Q: The target is the molybdopterin synthase sulfur carrier subunit: MINVLFFAQVRELVGADSLTLAPEFSTVEAVRQHLVAQEGRWALALEEGKLLAAVNQTLVSFDHPVADGDEVAFFPPVTGG

The starting nanobody, numbered sequentially along its chain, is: QVQLQESGGGLVQAGGSLRLSCAASGRIEDLFFVGWYRQAPGKERELVATINKDGYTYYADSVRGRFTIARDNAKNTVYLQMNSLNPEDTAVYYCNALDLDRRDRDMTAYWGQGTQVTVSS

Computed backbone of the complex, before any changes:
Amino acid sequence: MINVLFFAQVRELVGADSLTLAPEFSTVEAVRQHLVAQEGRWALALEEGKLLAAVNQTLVSFDHPVADGDEVAFFPPVTGG
Amino acid sequence: QVQLQESGGGLVQAGGSLRLSCAASGRIEDLFFVGWYRQAPGKERELVATINKDGYTYYADSVRGRFTIARDNAKNTVYLQMNSLNPEDTAVYYCNALDLDRRDRDMTAYWGQGTQVTVSS
Repeated sequence: MINVLFFAQVRELVGADSLTLAPEFSTVEAVRQHLVAQEGRWALALEEGKLLAAVNQTLVSFDHPVADGDEVAFFPPVTGG
Repeated sequence: QVQLQESGGGLVQAGGSLRLSCAASGRIEDLFFVGWYRQAPGKERELVATINKDGYTYYADSVRGRFTIARDNAKNTVYLQMNSLNPEDTAVYYCNALDLDRRDRDMTAYWGQGTQVTVSS
């Protein structure tokens, strides 16, 4: 299973702290697209270009591989001050 | 509260090397992710490299094999060693730190002010 965590504005928009997925996704982008397909709040919260991701607590790009047992975190981009 | 200050930028010829430093005012070993972003003129800020609290590193494909990120907890500093530089590496480089609270699901971000790197051909 893949454990997906949501932080900050992303958590608030999707209305959940986490969810679990079957390990059928090869990349972070594949996970994002699967969730976005639910449309509505999911598409808003997980909009490409307005999202950062980490795999197993390592900040990554969206083409990063995902494997069974991985933790994927989504959170909003950090704008410079 | 963490404050970040970059240094080490400058002008370098293609093929050359620079080492950027990011000095922190707080304990960087307590931060979840520390790393570098860059922003070239007319482009969006992009991730370059990160190192997490356990020492795992990530590199953007465009810099993999050429750049190395390292942390020195005793000096409270993160370094980016940049080798084999080319003009496409020209950008303002920003140090960034993220603290993700897994229980509260809160996120706190800290940014430096940036240091210019210019690679001439």

A: Every structure and outcome here reflects a computed view of the interface rather than a laboratory measurement.

Q: The binder's Arg102, in CDR3, lies against the target's Phe7 and forms a salt bridge with Glu71. Would swapping Arg102 to Tyr outcompete the starting design?

A: Plausibly not; they look evenly matched in the predictions. Tyrosine gives up the salt bridge but touches the target's Leu5, Phe7 and Gln57, so broader packing may offset the lost charge pair. Arginine stays.

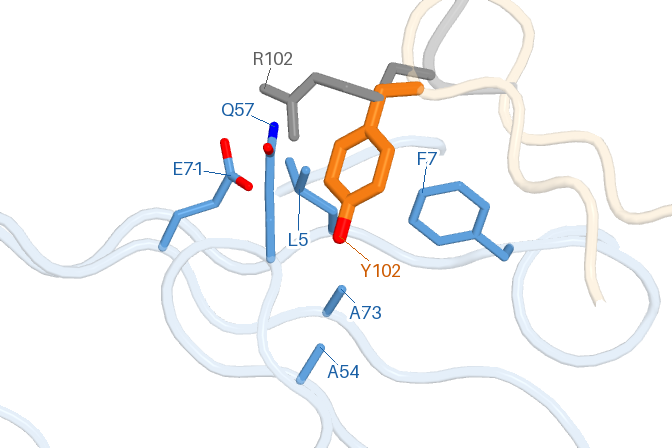
Binder Arg102 to Tyr near target Leu5, Phe7, Gln57 and Glu71, with the old side chain gray, the new orange and target residues blue. These views use one predicted model apiece and draw its polar contacts as dashes; some don't hold up in repeat predictions, and the text doesn't count them.

Q: The binder's Leu100, also in CDR3, rests on the target's Phe7 and Phe75. Does Leu100 to Phe strengthen or weaken the complex?

A: It is predicted to weaken it. No reliable pose emerges, though a rigid ring may be too bulky beside those target rings.

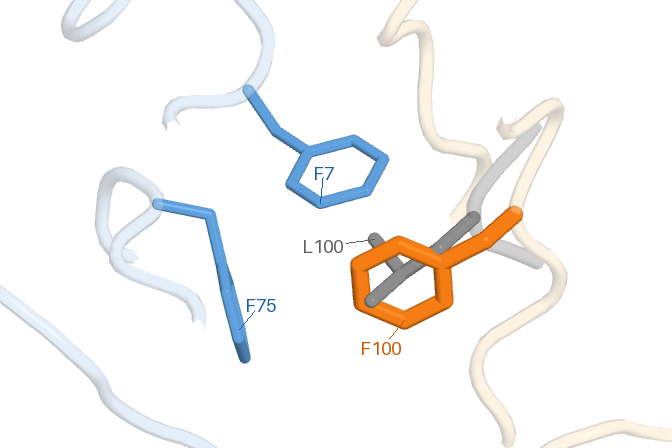
Binder Leu100 to Phe, with target Phe7 and Phe75.

Q: In CDR2, the binder's Asn52 hydrogen-bonds to the target's Thr58 and the backbone of Gln57. How does Asn52 to Tyr fare?

A: It fares far worse in the predictions, with no dependable placement. A large ring probably cannot reproduce the small amide's close hydrogen bonding.

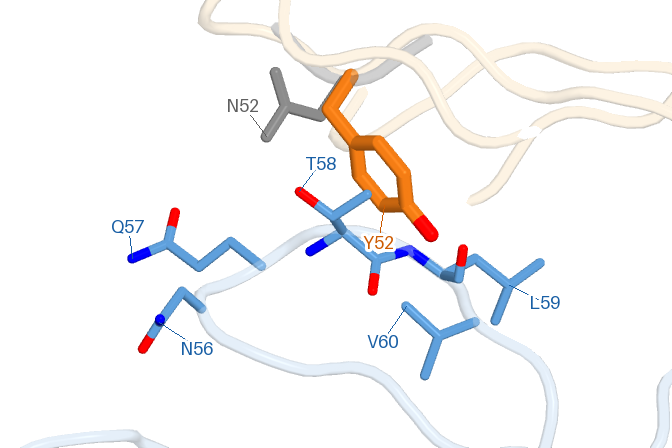
Binder Asn52 to Tyr, laid onto the earlier design's pose, near target Gln57 and Thr58.

Q: Would swapping the binder's Leu100 to Val, against the target's Phe7 and Phe75, outcompete the starting design?

A: Yes, it is predicted to, and it becomes the best design so far. Valine keeps both aromatic partners. The binder's Phe33 now reaches target Phe75 and its Arg102 reaches Gln57, while its Leu47 leaves Leu59 and its Leu98 leaves Phe75. The shorter side chain may let the surfaces settle together differently.

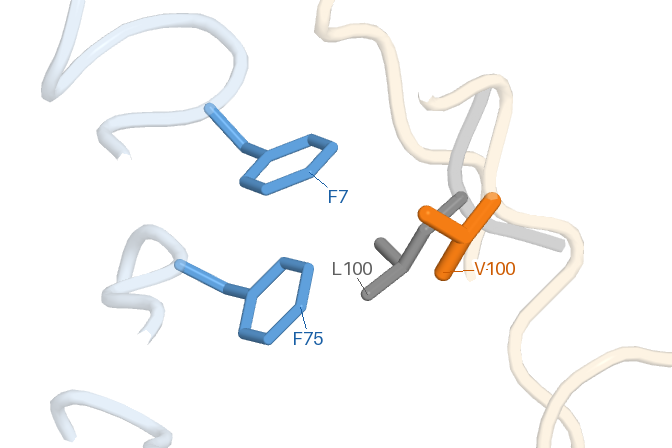
Binder Leu100 to Val, with target Phe7 and Phe75.

Q: The binder's Val100 now touches the target's Phe7 and Phe75. Does Val100 to Ala strengthen or weaken the complex?

A: It is expected to weaken it, and the pose is uncertain. A lone methyl group probably leaves too little nonpolar surface against the rings.

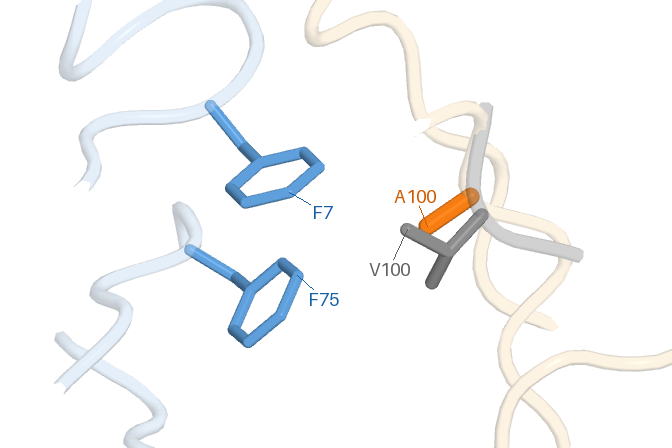
Binder Val100 to Ala, with target Phe7 and Phe75.

Q: The binder's Arg105, in CDR3, contacts the target's Leu5, Phe7, Arg11 and Asp17, and hydrogen-bonds to the backbones of Ala8 and Asp17. How does Arg105 to Tyr compare with the best design so far?

A: It fares better in the predictions and is carried forward. Tyrosine keeps the same packing partners and the backbone bond to target Ala8, loses the bond to Asp17 and gains a backbone bond to Arg11. A neutral ring may suit this partly nonpolar patch, and it avoids placing a positive charge beside the target's Arg11.

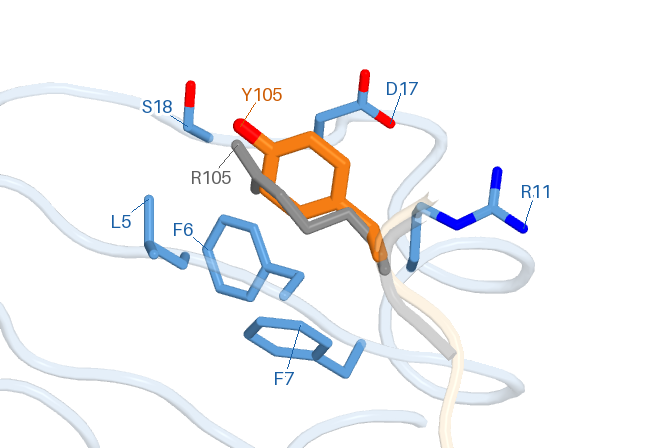
Binder Arg105 to Tyr, with target Leu5, Phe7, Arg11 and Asp17.

Q: With Tyr105 in place, would swapping the binder's Val100 to Leu, at the target's Phe7 and Phe75, outcompete the best design so far?

A: No, it is predicted to lose heavily. Leucine touches both rings, and binder Asp106 gains a salt bridge with target Arg11. However, the binder's Tyr37, Leu47 and Thr50 lose their contacts with the target's Leu52, Val60 and Leu59 backbone, respectively. The extra length may push neighboring surfaces out of register.

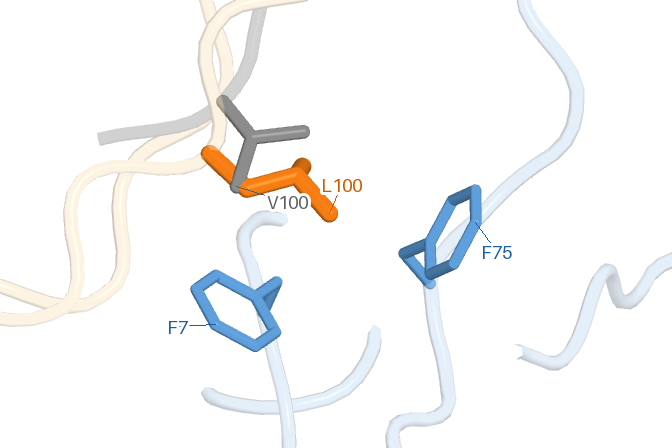
Binder Val100 to Leu, with target Phe7 and Phe75.

Q: The binder's Ala109, late in CDR3, sits against the target's Val78. Does Ala109 to Tyr strengthen or weaken the complex?

A: It weakens it greatly in the predictions, leaving no trustworthy pose. There may be little room for a ring beside this target loop.

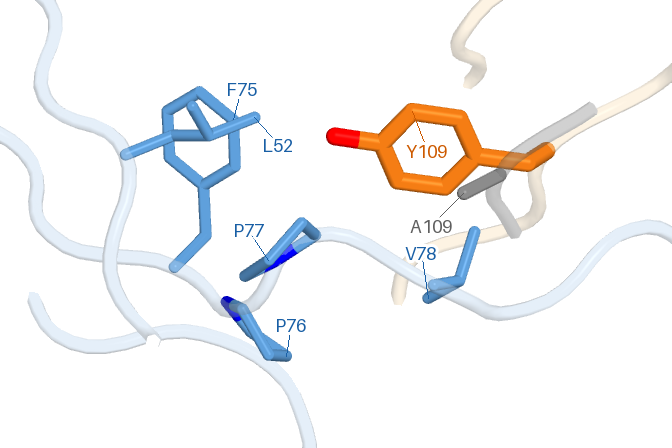
Binder Ala109 to Tyr, near target Phe75, Pro76, Pro77 and Val78.

Q: The binder's Leu98, in CDR3, now touches the target's Leu59. How does Leu98 to Gln fare?

A: It is predicted to fare far worse, and its placement is unresolved. A polar amide probably pays for shedding water without finding a partner on this greasy surface.

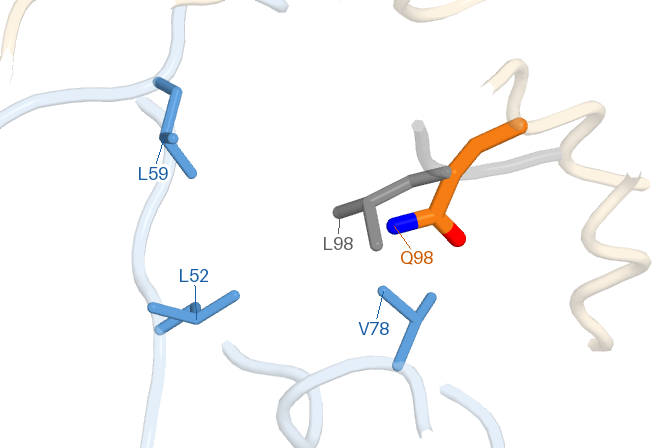
Binder Leu98 to Gln, with target Leu52, Leu59 and Val78.

Q: The binder's Tyr58, in CDR2, lies along the target's Val60, Ser61 and His64 and hydrogen-bonds to Ser61, including its backbone. Would Tyr58 to Arg outcompete the best design so far?

A: No, it is expected to lose by a wide margin. Arginine only grazes the target's Leu59, Val60, Ser61 and His64, and the hydrogen bonding disappears. Binder Phe32 replaces Phe33 against target Phe75, and binder Tyr37 and Leu47 lose contacts. A flexible, charged chain seems a poor substitute for the flat ring and its hydroxyl.

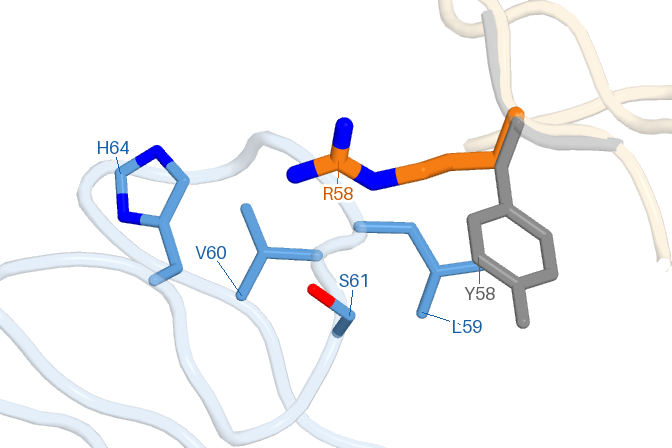
Binder Tyr58 to Arg, with the old binder laid onto the new pose, near target Leu59, Val60, Ser61 and His64.

Q: Does swapping that same binder residue, Tyr58 to Ile, beside the target's Val60, Ser61 and His64, strengthen or weaken the complex?

A: It is predicted to weaken it sharply. Isoleucine merely brushes target Leu59, and the binder's Phe33, Tyr37 and Thr50 each lose a contact. Hydrophobicity alone appears insufficient without tyrosine's reach and hydrogen bonding.

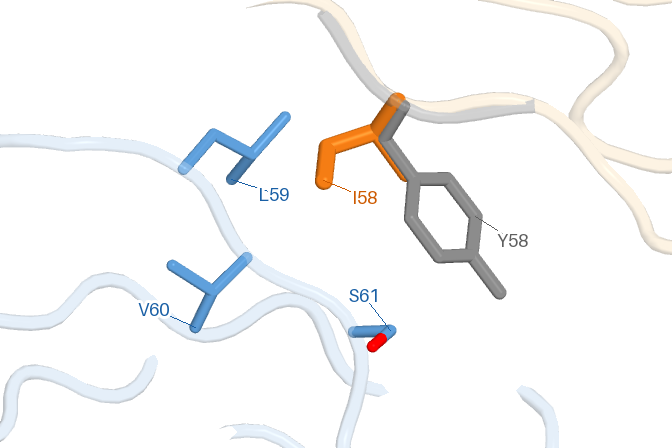
Binder Tyr58 to Ile, with the old binder laid onto the new pose, near target Leu59, Val60 and Ser61.

Q: The binder's Arg102 currently touches the target's Phe7 and Gln57 and pairs with Glu71. How does Arg102 to Leu fare?

A: Far worse, according to the predictions. Leucine retains only target Phe7, and binder Tyr58 loses its packing on target Ser61 and its bond to that backbone. The swap surrenders the salt bridge with apparently no extra packing in return.

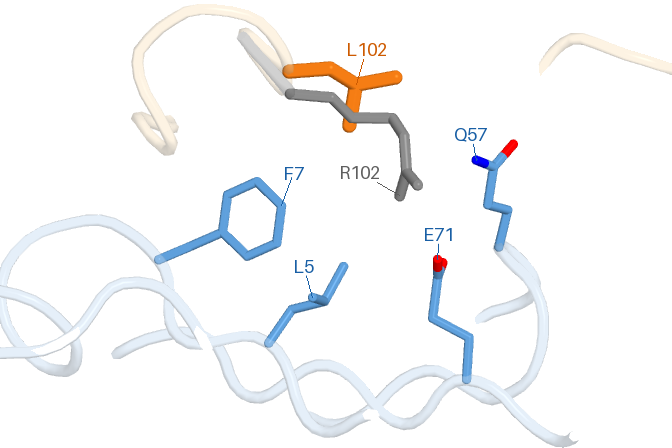
Binder Arg102 to Leu, with target Leu5, Phe7, Gln57 and Glu71.

Q: Now that the binder has Val100 and Tyr105, would Arg102 to Tyr, at the target's Phe7, Gln57 and Glu71, outcompete the best design so far?

A: Yes, it is predicted to, and the swap is kept. Tyrosine covers the target's Leu5, Phe7 and Gln57. The salt bridge goes, as do binder Tyr58's bond to the target's Ser61 backbone and binder Tyr105's backbone bond to Arg11. This swap only tied earlier with the same packing partners, so its value seems to depend on Val100, Tyr105 or both; the contacts do not show how.

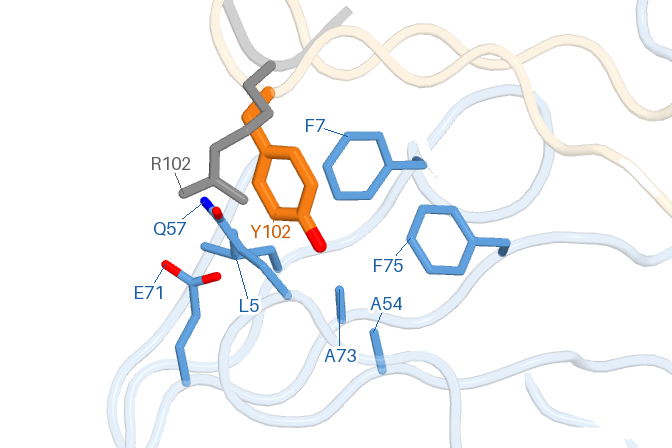
Binder Arg102 to Tyr, with target Leu5, Phe7, Gln57 and Glu71.

Q: With Tyr102 added, does swapping the binder's Val100 to Leu, against the target's Phe7 and Phe75, strengthen or weaken the complex?

A: It weakens it greatly in the predictions. Leucine still meets both rings, and binder Leu47 and Tyr105 gain contacts, but the binder's Phe33, Thr50 and Leu98 lose theirs with the target's Phe75, Leu59 backbone and Leu52, respectively. Again, the longer side chain appears to disturb the surrounding fit.

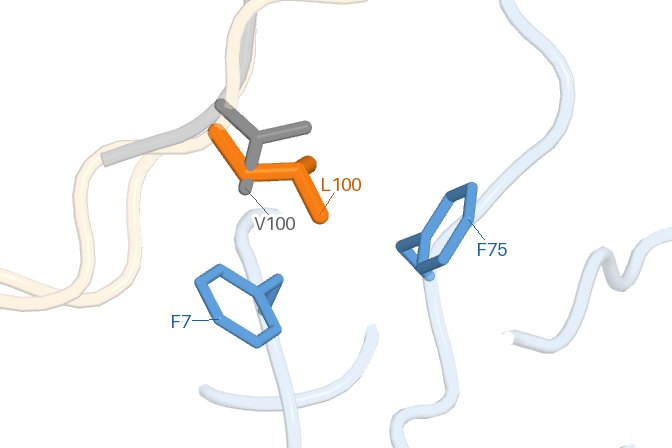
Binder Val100 to Leu, with target Phe7 and Phe75.

Q: The binder's Met107, in CDR3, rests on the target's Phe75 and Pro76. How does Met107 to Leu fare?

A: It is predicted to fare worse. Leucine keeps both partners and binder Trp111 gains target Val78, but binder Ala109 and Trp111 lose hydrogen bonds to the target's Thr79 and Pro77, and binder Phe33 leaves Ala54. Methionine's flexible, unbranched chain may let the end of CDR3 sit better.

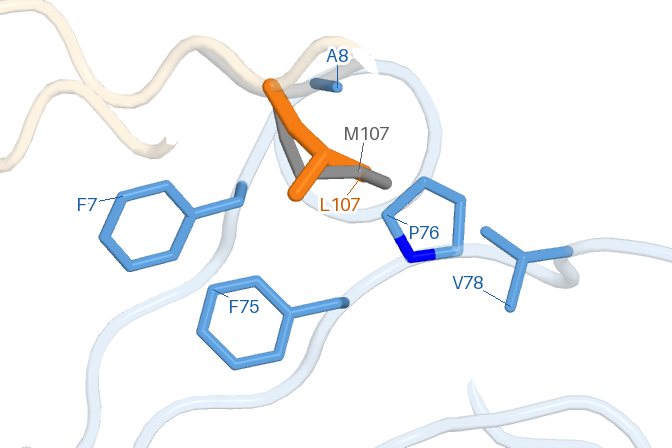
Binder Met107 to Leu, with target Phe75, Pro76 and Val78.

Q: The binder's Tyr105 contacts the target's Leu5, Phe7, Arg11 and Asp17, with a backbone bond to Ala8. Would Tyr105 to Arg outcompete the best design so far?

A: No, it would plausibly lose, going by the predictions. Arginine keeps those contacts and adds hydrogen bonds with target Arg11 and the Asp17 backbone, while binder Tyr102 gains target Ala73. These gains do not explain the result; ring packing and the absence of charge may matter more.

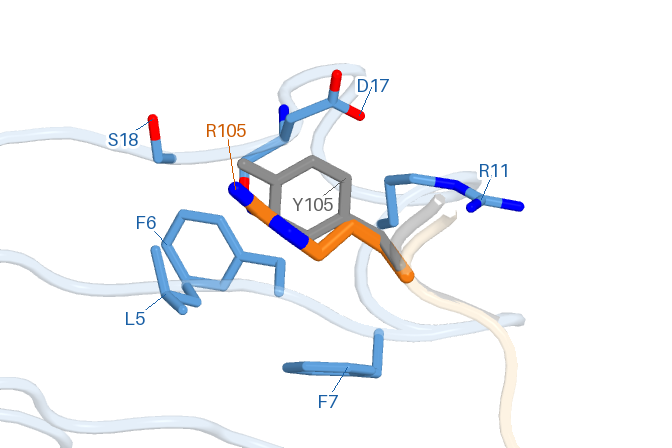
Binder Tyr105 to Arg, with target Leu5, Phe7, Arg11 and Asp17.

Q: The binder's Tyr102 spans the target's Leu5, Phe7 and Gln57. Does Tyr102 to Ile strengthen or weaken the complex?

A: It is expected to weaken it severely. Isoleucine only skims target Phe7 and Gln57. The binder's Phe33, Thr50 and Tyr58 lose contacts, although its Tyr105 and Trp111 gain some. Like leucine, isoleucine seems too short to cover this patch.

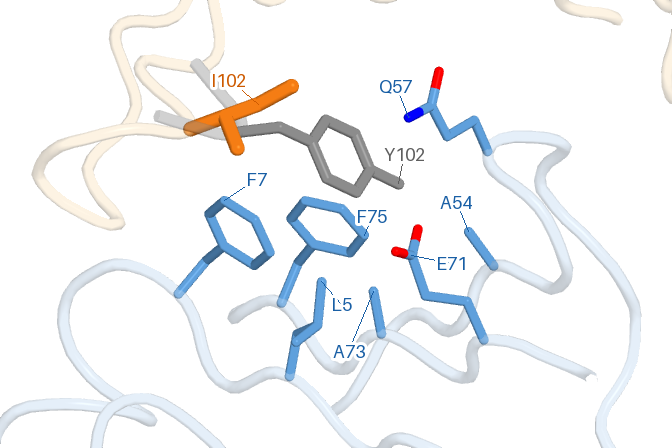
Binder Tyr102 to Ile, with target Leu5, Phe7, Gln57 and Glu71.

Q: How does swapping the binder's Met107 to Phe, at the target's Phe75 and Pro76, fare?

A: It fares far worse in the predictions. The ring adds the target's Ala8 and Val78 to those partners, but binder Phe33 loses target Ala54 and Phe75, and binder Ala109 loses its backbone bond to Thr79. A rigid, bulky group probably gains local contact at its neighbors' expense.

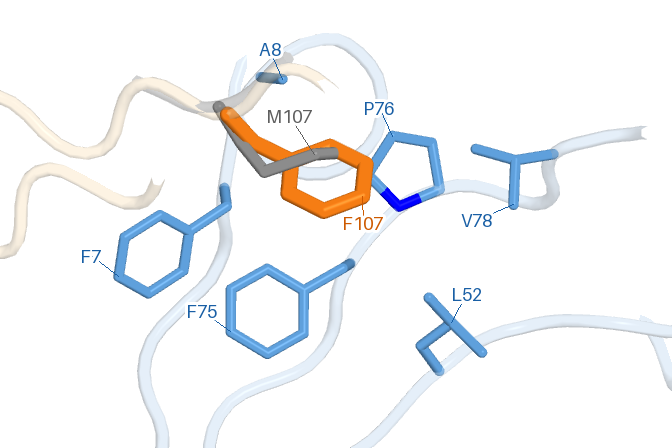
Binder Met107 to Phe, with target Ala8, Phe75, Pro76 and Val78.

Q: Which design comes out best overall?

A: The one combining Leu100 to Val, Arg105 to Tyr and Arg102 to Tyr. It is predicted to bind far better than the start, with moderate confidence in the modelled interface.

Its sequence is: QVQLQESGGGLVQAGGSLRLSCAASGRIEDLFFVGWYRQAPGKERELVATINKDGYTYYADSVRGRFTIARDNAKNTVYLQMNSLNPEDTAVYYCNALDVDYRDYDMTAYWGQGTQVTVSS

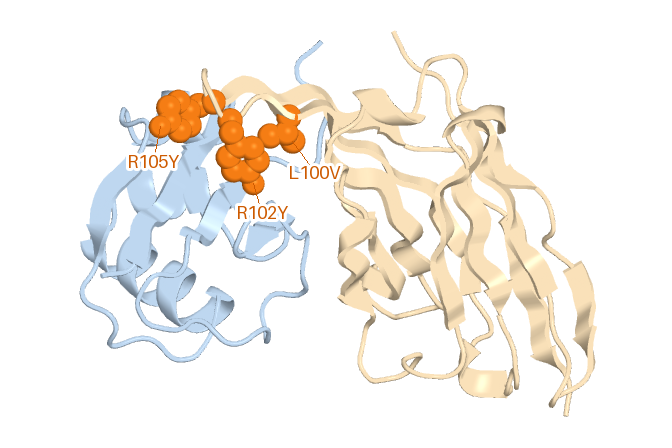
The whole final complex, with the target pale blue, the binder pale orange and side chains that differ from the start as orange spheres.

Q: What does this target want from a binder?

A: The predictions favor closely fitted CDR3 packing around the target's Phe7 and Phe75. Binder position 100 does best with valine, between the extremes of alanine and leucine or phenylalanine. Tyrosines at 102 and 105 cover the target's Leu5 and Phe7, though the advantage at 102 appears only after the other swaps. Flexible Met107 suits the target's Phe75 and Pro76, and small Ala109 suits its Val78.

Along the target's loop from Gln57 to His64, the predictions favor the binder's compact, hydrogen-bonding Asn52, nonpolar Leu98, and Tyr58 with its ring and hydroxyl. Binder Phe33 also packs here, though it is untested.

They disfavor large rings at binder positions 52, 100, 107 and 109, leucine at 107, shorter aliphatic side chains at 58 and 102, arginine at 58 and 105, and a polar amide at 98. An added local contact is a poor guide when the rest of the interface loosens.